Student: A histidine sits in a loop just ahead of a short strand on our target, a Cas9 inhibitor AcrIIA9 family protein from Dorea.

The target sequence is: MYKVFGQMDTEELNACAKGLREEGDNDRIKLLAKENGIPDFFADMFIENGEEFTDPMTAAMGKLDIEAAEYKNNQIPVEPIIDFLKAECTNEDFAVRVRHRTKSVQECMKKIEANCKKIQKDTGKHYVADMVVFNWAKDYFKEA

The starting minibinder is: SPPPSDEAFMILFRGVKIVRARREDGKPVFAGFVPEDPEDREALEREFEEFLRELEELERALR

Here is the predicted structure of the unmutated complex.
Amino acid sequence: MYKVFGQMDTEELNACAKGLREEGDNDRIKLLAKENGIPDFFADMFIENGEEFTDPMTAAMGKLDIEAAEYKNNQIPVEPIIDFLKAECTNEDFAVRVRHRTKSVQECMKKIEANCKKIQKDTGKHYVADMVVFNWAKDYFKEA
Amino acid sequence: SPPPSDEAFMILFRGVKIVRARREDGKPVFAGFVPEDPEDREALEREFEEFLRELEELERALR
């Protein structure tokens, strides 16, 4: 994840993929897609004749997927949170914020865990409603 | 505030795991990890019933 190309936003991905296609370097287009969470099918379409390599929603959802797969030893079930965030990525402004390189699924989950522990400490309760957790995840990505 | 939901994230006792809980047919159903220790399972169910009671109180207050 992010080793050869680093993490890129949507505009950077499209510019990079276009340059690689002009050079005929299809192997690196597919590597770029893999490292940045762009589905292989979209890379194949772009190589064949696509206008754009990716878009804000596809890039955001792909980042969430690859970073969730790297999230190990879950203390909190990551899947429901990712499903919620992906549904929110239909909003383009939110999708753009998800793609910021300063944001990550790992840090999102750490913030959620800290918030859960704070609620337990402050109230003594051992539960948090689903939508409260989901809104914490959304707010994490929306913060500058 | 977020909309009411009958689903919650439960902080397991001793802080080991957080599981998702919901109600089906009037009974709690837990997704993910369910404790093998009967005391932990019983405490988890008690905490979820308290959440459901608070949800009912909130719904009445909004009515």

Tutor: Every structure and binding effect here is computed, with nothing measured at the bench. That histidine is His126. The binder has 63 residues, so all the higher numbers we discuss belong to the target.

Student: The start has no reliable pose, so the contacts of Phe9, in the binder's first strand, are unknown. Would F9Y outcompete it?

Tutor: No, it plausibly loses. The mutant adds a hydroxyl, but remains too uncertainly placed to show why that costs anything.

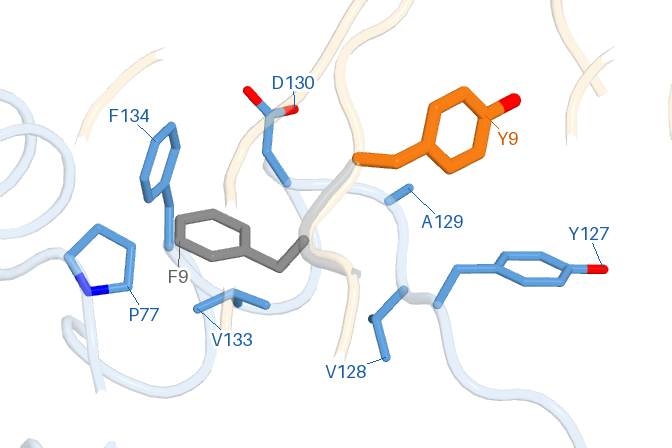
F9Y near Val128, Asp130 and Phe134, with the old side chain gray, the new one orange and target residues blue. These views use one predicted model apiece and draw its polar contacts as dashes; the text counts only contacts that most of the models share.

Student: Rate I11L, in the same strand: helps, hurts or neutral?

Tutor: Neutral, by prediction. One hydrophobic side chain replaces its isomer, and the pose stays unresolved.

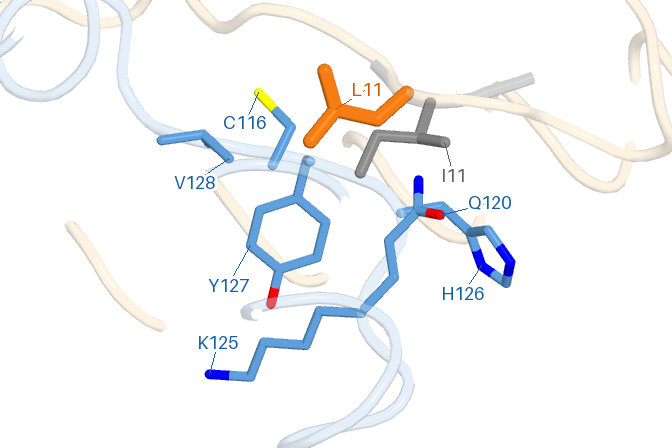
I11L near Cys116, Gln120 and His126.

Student: If I introduce E54Y in the binder's helix, does binding go down?

Tutor: Yes, it is predicted to drop. An acid becomes a bulky aromatic, with no trustworthy contacts to explain the loss.

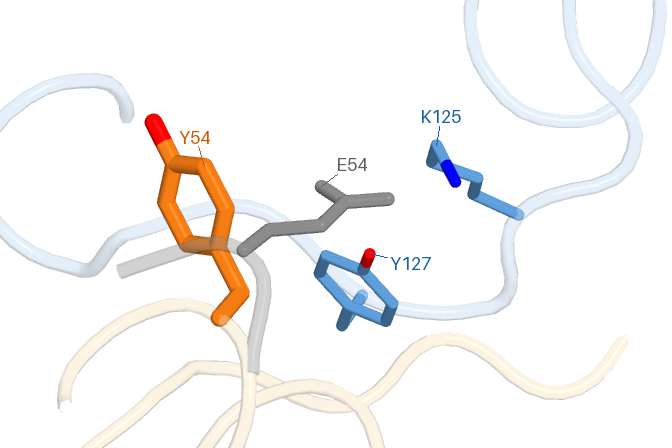
E54Y near Lys125 and Tyr127.

Student: True or false: R20N, in the second strand, binds less tightly than the start.

Tutor: True, as modelled. Arginine's reach or charge may matter, though there is still no dependable pose.

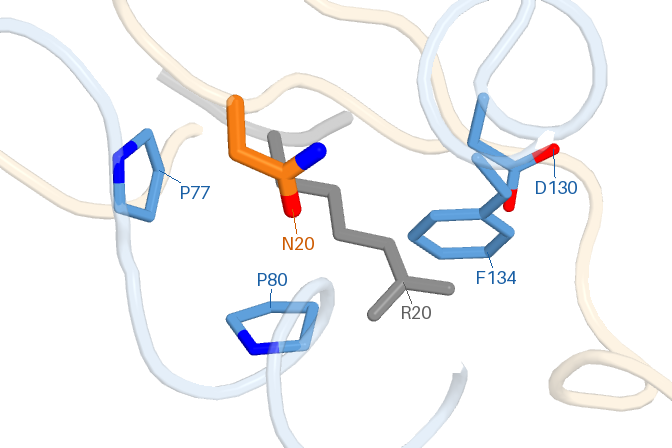
R20N near Pro80, Asp130 and Phe134.

Student: With E7Y, in the loop before the first strand, would the binder hold on more firmly?

Tutor: No, about as firmly, the predictions say. Its placement remains uncertain.

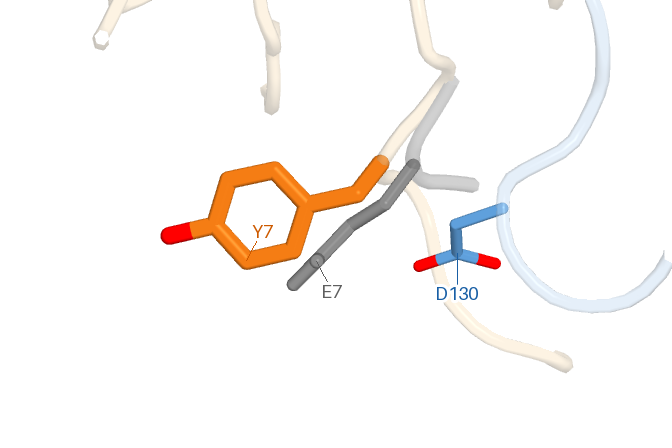
E7Y near Asp130.

Student: Would E7L, F9Y and the helix change E47T together hurt?

Tutor: Yes, they are predicted to hurt, and no clear pose emerges. F9Y loses by itself, so it may contribute here.

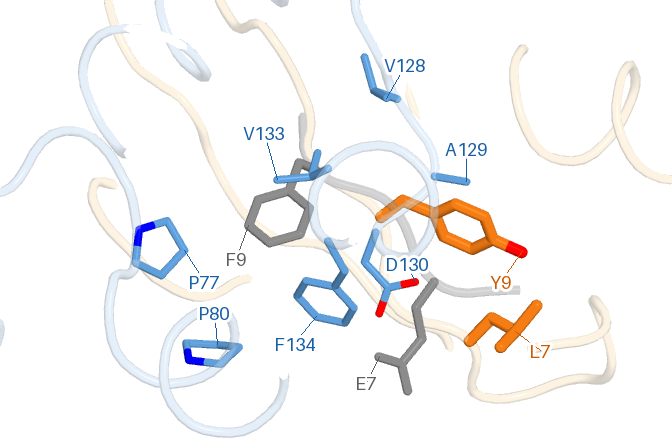
F9Y and E7L near Val128, Asp130 and Phe134.

Student: Would E47H alone outcompete the start?

Tutor: Yes, plausibly, and it becomes the best design so far. A credible pose appears, with His47 resting against the target's His126. Ring against ring probably suits this spot better than an acid does.

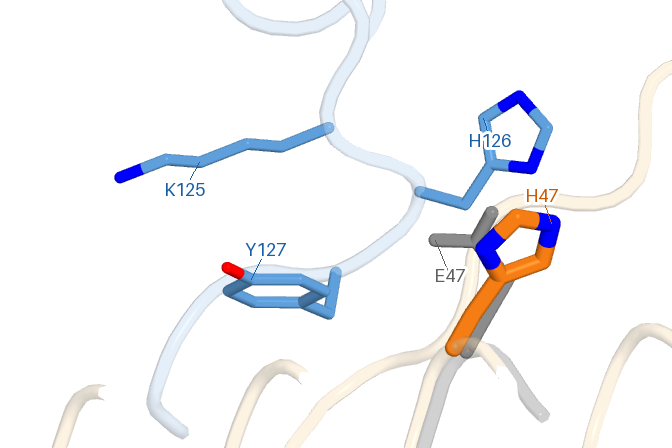
E47H near Lys125, His126 and Tyr127.

Student: Ala31, in the third strand, has no lasting contact with the target. How do you rate A31I?

Tutor: It hurts badly in the prediction, and the pose becomes unreliable. Interface contacts don't explain that; perhaps isoleucine crowds the binder's own fold.

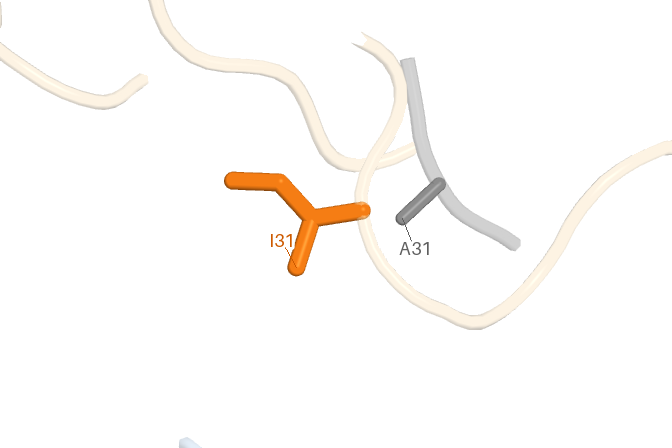
A31I, with no target residue close enough to draw.

Student: Ile11 lies against Cys116, Gln120 and His126, with a backbone hydrogen bond to the last. His47 also meets His126, and Glu50 grazes Tyr127. If I introduce I11N, H47Q and E50V, does binding go down?

Tutor: Yes, predicted binding drops sharply, and no convincing pose remains. Losing a hydrophobic side chain and the histidine ring could both matter, but the three changes can't be separated.

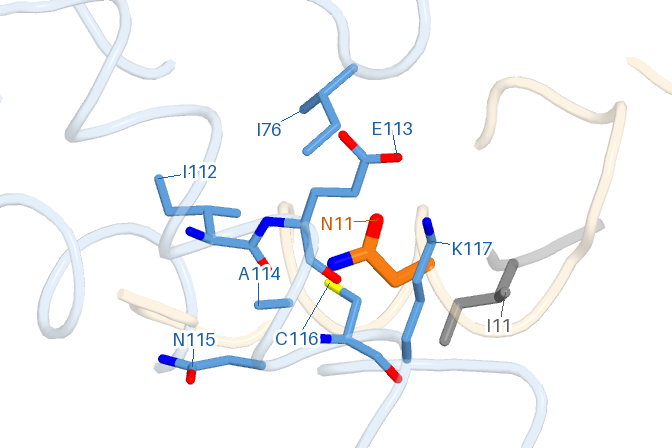
I11N laid onto the earlier design's pose, near Ile76, Glu113 and Cys116.

Student: Phe9 contacts Pro77, Ile81, Asp130, Val133 and Phe134, and pairs its backbone with Val128. Ile11 sits as before, and Arg14, in a loop, has no regular partner. True or false: F9A, I11V and R14E together bind less tightly.

Tutor: False; the modelled binding is tighter, and we carry all three forward. Ala9 and Val11 only brush the target, and Glu14 has no partner either. Ser1 gains contact with Pro80 and hydrogen bonds to Asp83. Ser5 and Glu7 lose their bonds to Asp130, but a clash of like charges between Glu7 and Asp130 also goes. Met10 now pairs with Val128, suggesting that the strand has slipped by one residue. No single change can take the credit.

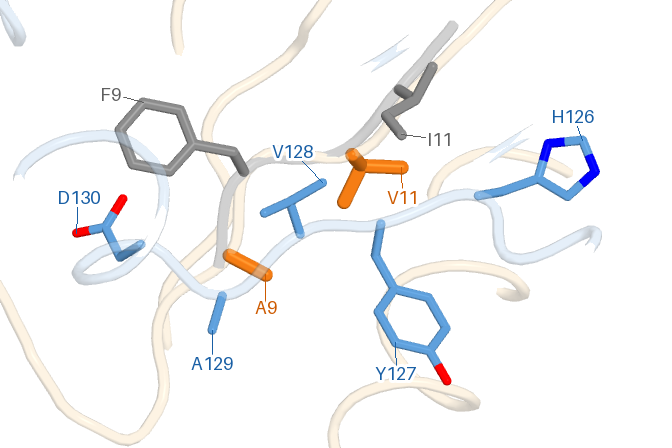
F9A and I11V near Tyr127, Val128 and Asp130, with the old binder laid onto the new pose.

Student: Val11 only skims His126 and Tyr127. Would V11Q hold on more firmly?

Tutor: No, far less firmly by prediction, with no settled pose. Such light contacts don't account for it. A hydrophobic, strand-favoring residue may be needed to keep the binder in shape.

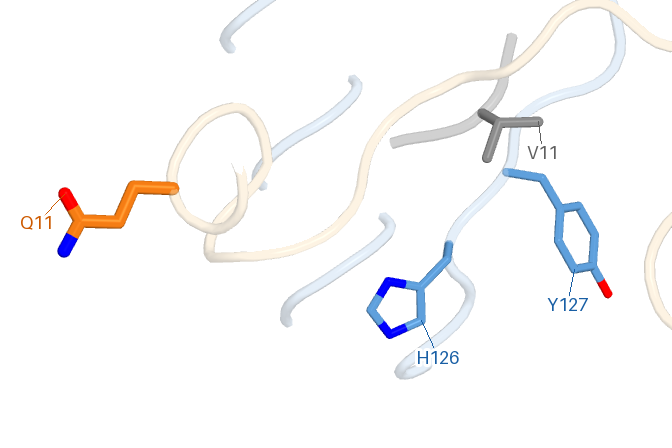
V11Q laid onto the earlier design's pose, near His126 and Tyr127.

Student: Phe33, in a binder loop, covers Asn74, Gln75, Ile76 and Pro77. Would F33I hurt?

Tutor: No, likely no real effect, so Phe33 stays. Ile33 keeps only Asn74, and Arg20 slips off Phe134. The ring's broad coverage of this target loop seems dispensable.

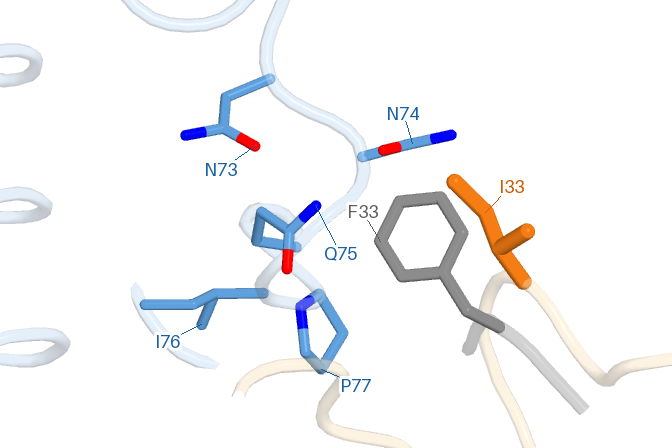
F33I near Asn74, Gln75, Ile76 and Pro77.

Student: Besides pairing with Val128, Met10 touches Val133 and Phe134. Would M10F outcompete the best design so far?

Tutor: Yes, it plausibly would, and we keep it. Phe10 retains those contacts and adds Pro80, Ile81 and Asp130. Ser5 gains a backbone hydrogen bond to Asp130, while Ile18 leaves Pro77. A broad ring probably fills the largely hydrophobic space between two target helices better than slender methionine.

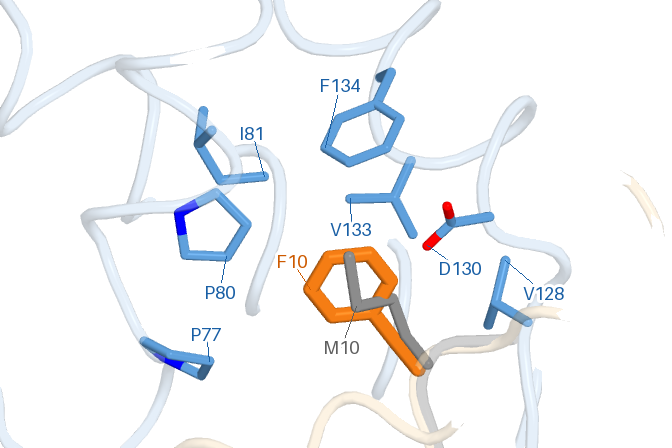
M10F near Pro80, Ile81, Val133 and Phe134.

Student: Arg20 lies against Pro80 and Phe134 and forms a salt bridge with Asp130. Rate R20D.

Tutor: It hurts, as computed. Asp20 keeps only Pro80, and Ser1 loses Pro80 and Asp83, although Leu12 picks up Val128 and Val16 reaches Glu113. Like asparagine earlier, aspartate is short and lacks the positive charge that appears to suit Asp130.

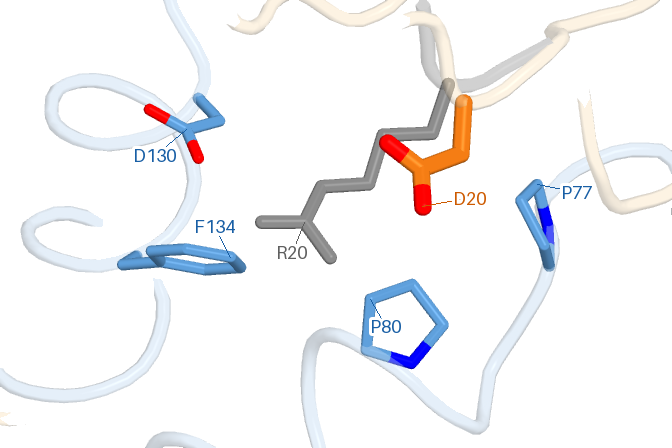
R20D near Pro80, Asp130 and Phe134.

Student: Phe10 spans Pro80, Ile81, Asp130, Val133 and Phe134. If I introduce F10L, does binding go down?

Tutor: Yes, it drops in the model. Leu10 keeps the backbone bond to Val128 but packs only against Val133, and Ser1 again lets go. Being hydrophobic seems insufficient without the ring's size.

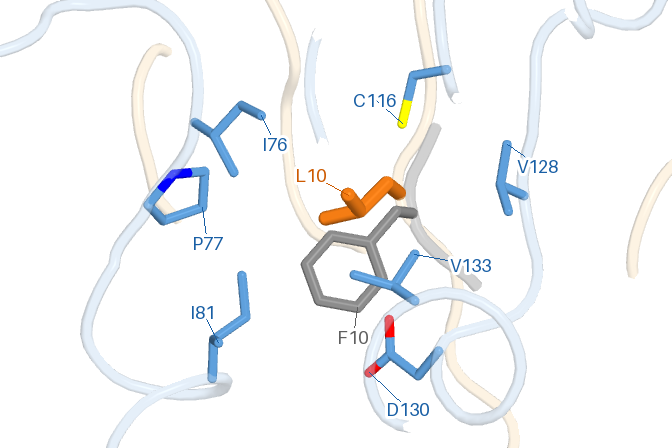
F10L near Ile81, Val128 and Val133.

Student: True or false: F10Y, replacing that same phenylalanine, binds less tightly.

Tutor: True, by prediction. Tyr10 keeps most contacts, trading Pro80 for Ile76 and Pro77, while Ser1 loses its hold. The hydroxyl may be awkward to bury here, so a wider spread of contacts need not help.

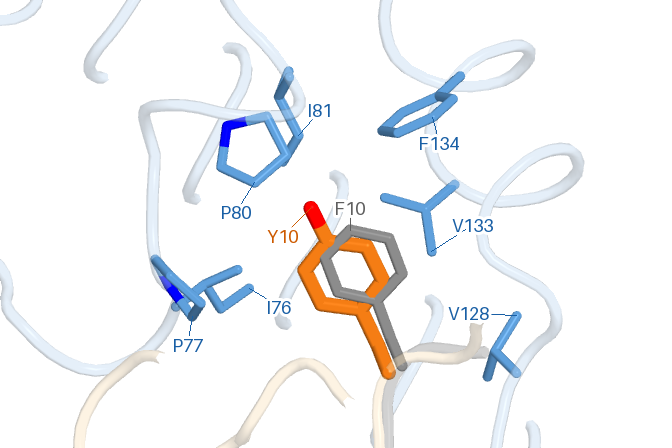
F10Y near Ile76, Pro77, Ile81 and Phe134.

Student: Phe51, on the binder's helix, rests on Tyr127 and Ala129. Would F51D hold on more firmly?

Tutor: No, much less firmly in the computation, and the pose is no longer trustworthy. A small acid presumably cannot cover this nonpolar face of the target's strand, and it may unsettle the binder's core too.

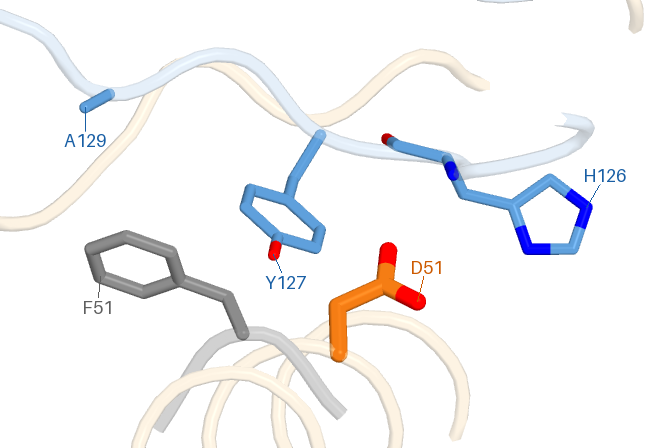
F51D near His126, Tyr127 and Ala129.

Student: Phe10 sits between the target helices, Phe33 covers Asn74 through Pro77, and the helix residue Arg60 has no consistent contact. Would F10L, F33E and R60E together hurt?

Tutor: Yes, they are predicted to. Leu10 packs only on Ile76 and Val133, Glu33 keeps just Asn74, and Glu60 finds no partner. Pro4 loses Phe84 and Met131, and Ser5 loses Asp130. F10L hurts alone, so the other two need not be to blame.

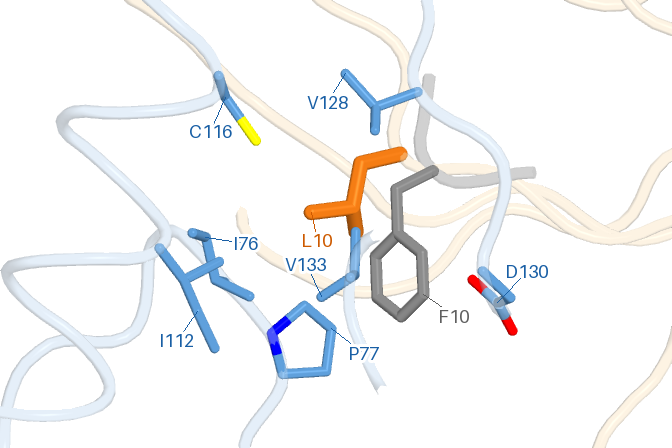
F10L in the triple mutant, near Ile76, Val128 and Val133.

Student: Leu12, just past the first strand, contacts Cys116, Gln120, His126 and Tyr127, and pairs its backbone with His126. Would L12V outcompete the best design so far?

Tutor: Yes, by a wide predicted margin, so it is kept. Val12 gives up packing on His126 and Tyr127 but retains Cys116, Gln120 and the backbone bond. Phe13 now meets His126, Lys17 meets Asn74 and Ser1 meets Glu79, while Phe33 leaves Gln75 and Ile76. Compact, beta-branched valine may favor the extended backbone and let its neighbors settle closer.

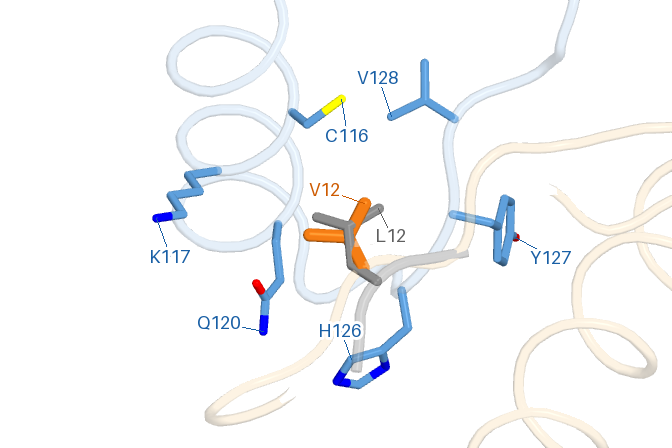
L12V near Cys116, Gln120 and His126.

Student: Which design is best overall?

Tutor: That last mutant, carrying F9A, M10F, I11V, L12V, R14E and E47H. It has a well-defined modelled interface and is predicted to bind far better than the start.

Its sequence is: SPPPSDEAAFVVFEGVKIVRARREDGKPVFAGFVPEDPEDREALERHFEEFLRELEELERALR

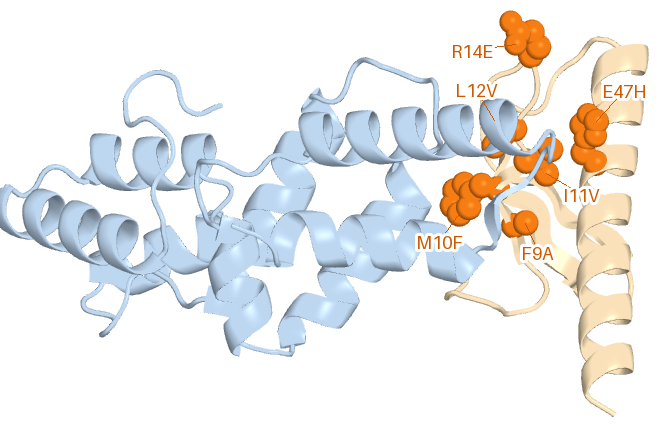
The whole final complex, with the target pale blue, the binder pale orange and side chains that differ from the start as orange spheres.

Student: So what does this target want from a binder?

Tutor: The predictions favor a strand laid alongside the target's own, with binder positions 8, 10 and 12 making backbone hydrogen bonds to Asp130, Val128 and His126. Position 10 does best with phenylalanine against Val133 and Phe134, and position 12 with a compact valine against Cys116 and Gln120.

Around that strand, they favor a long, positive arginine at 20 for Asp130, histidine at 47 against His126, and phenylalanine at 51 over Tyr127 and Ala129. Glu54 is worth keeping, with its modelled salt bridge to Lys125 and hydrogen bond to Tyr127. Ser1 and Pro4 add contacts around Asp83 and Phe84, though neither is changed in any mutant.

They argue against leucine or tyrosine at 10, short polar or acidic residues at 20, and an acid at 51. Positions 11 and 31 make little or no contact yet appear sensitive, so avoid a polar side chain at 11 and extra bulk at 31.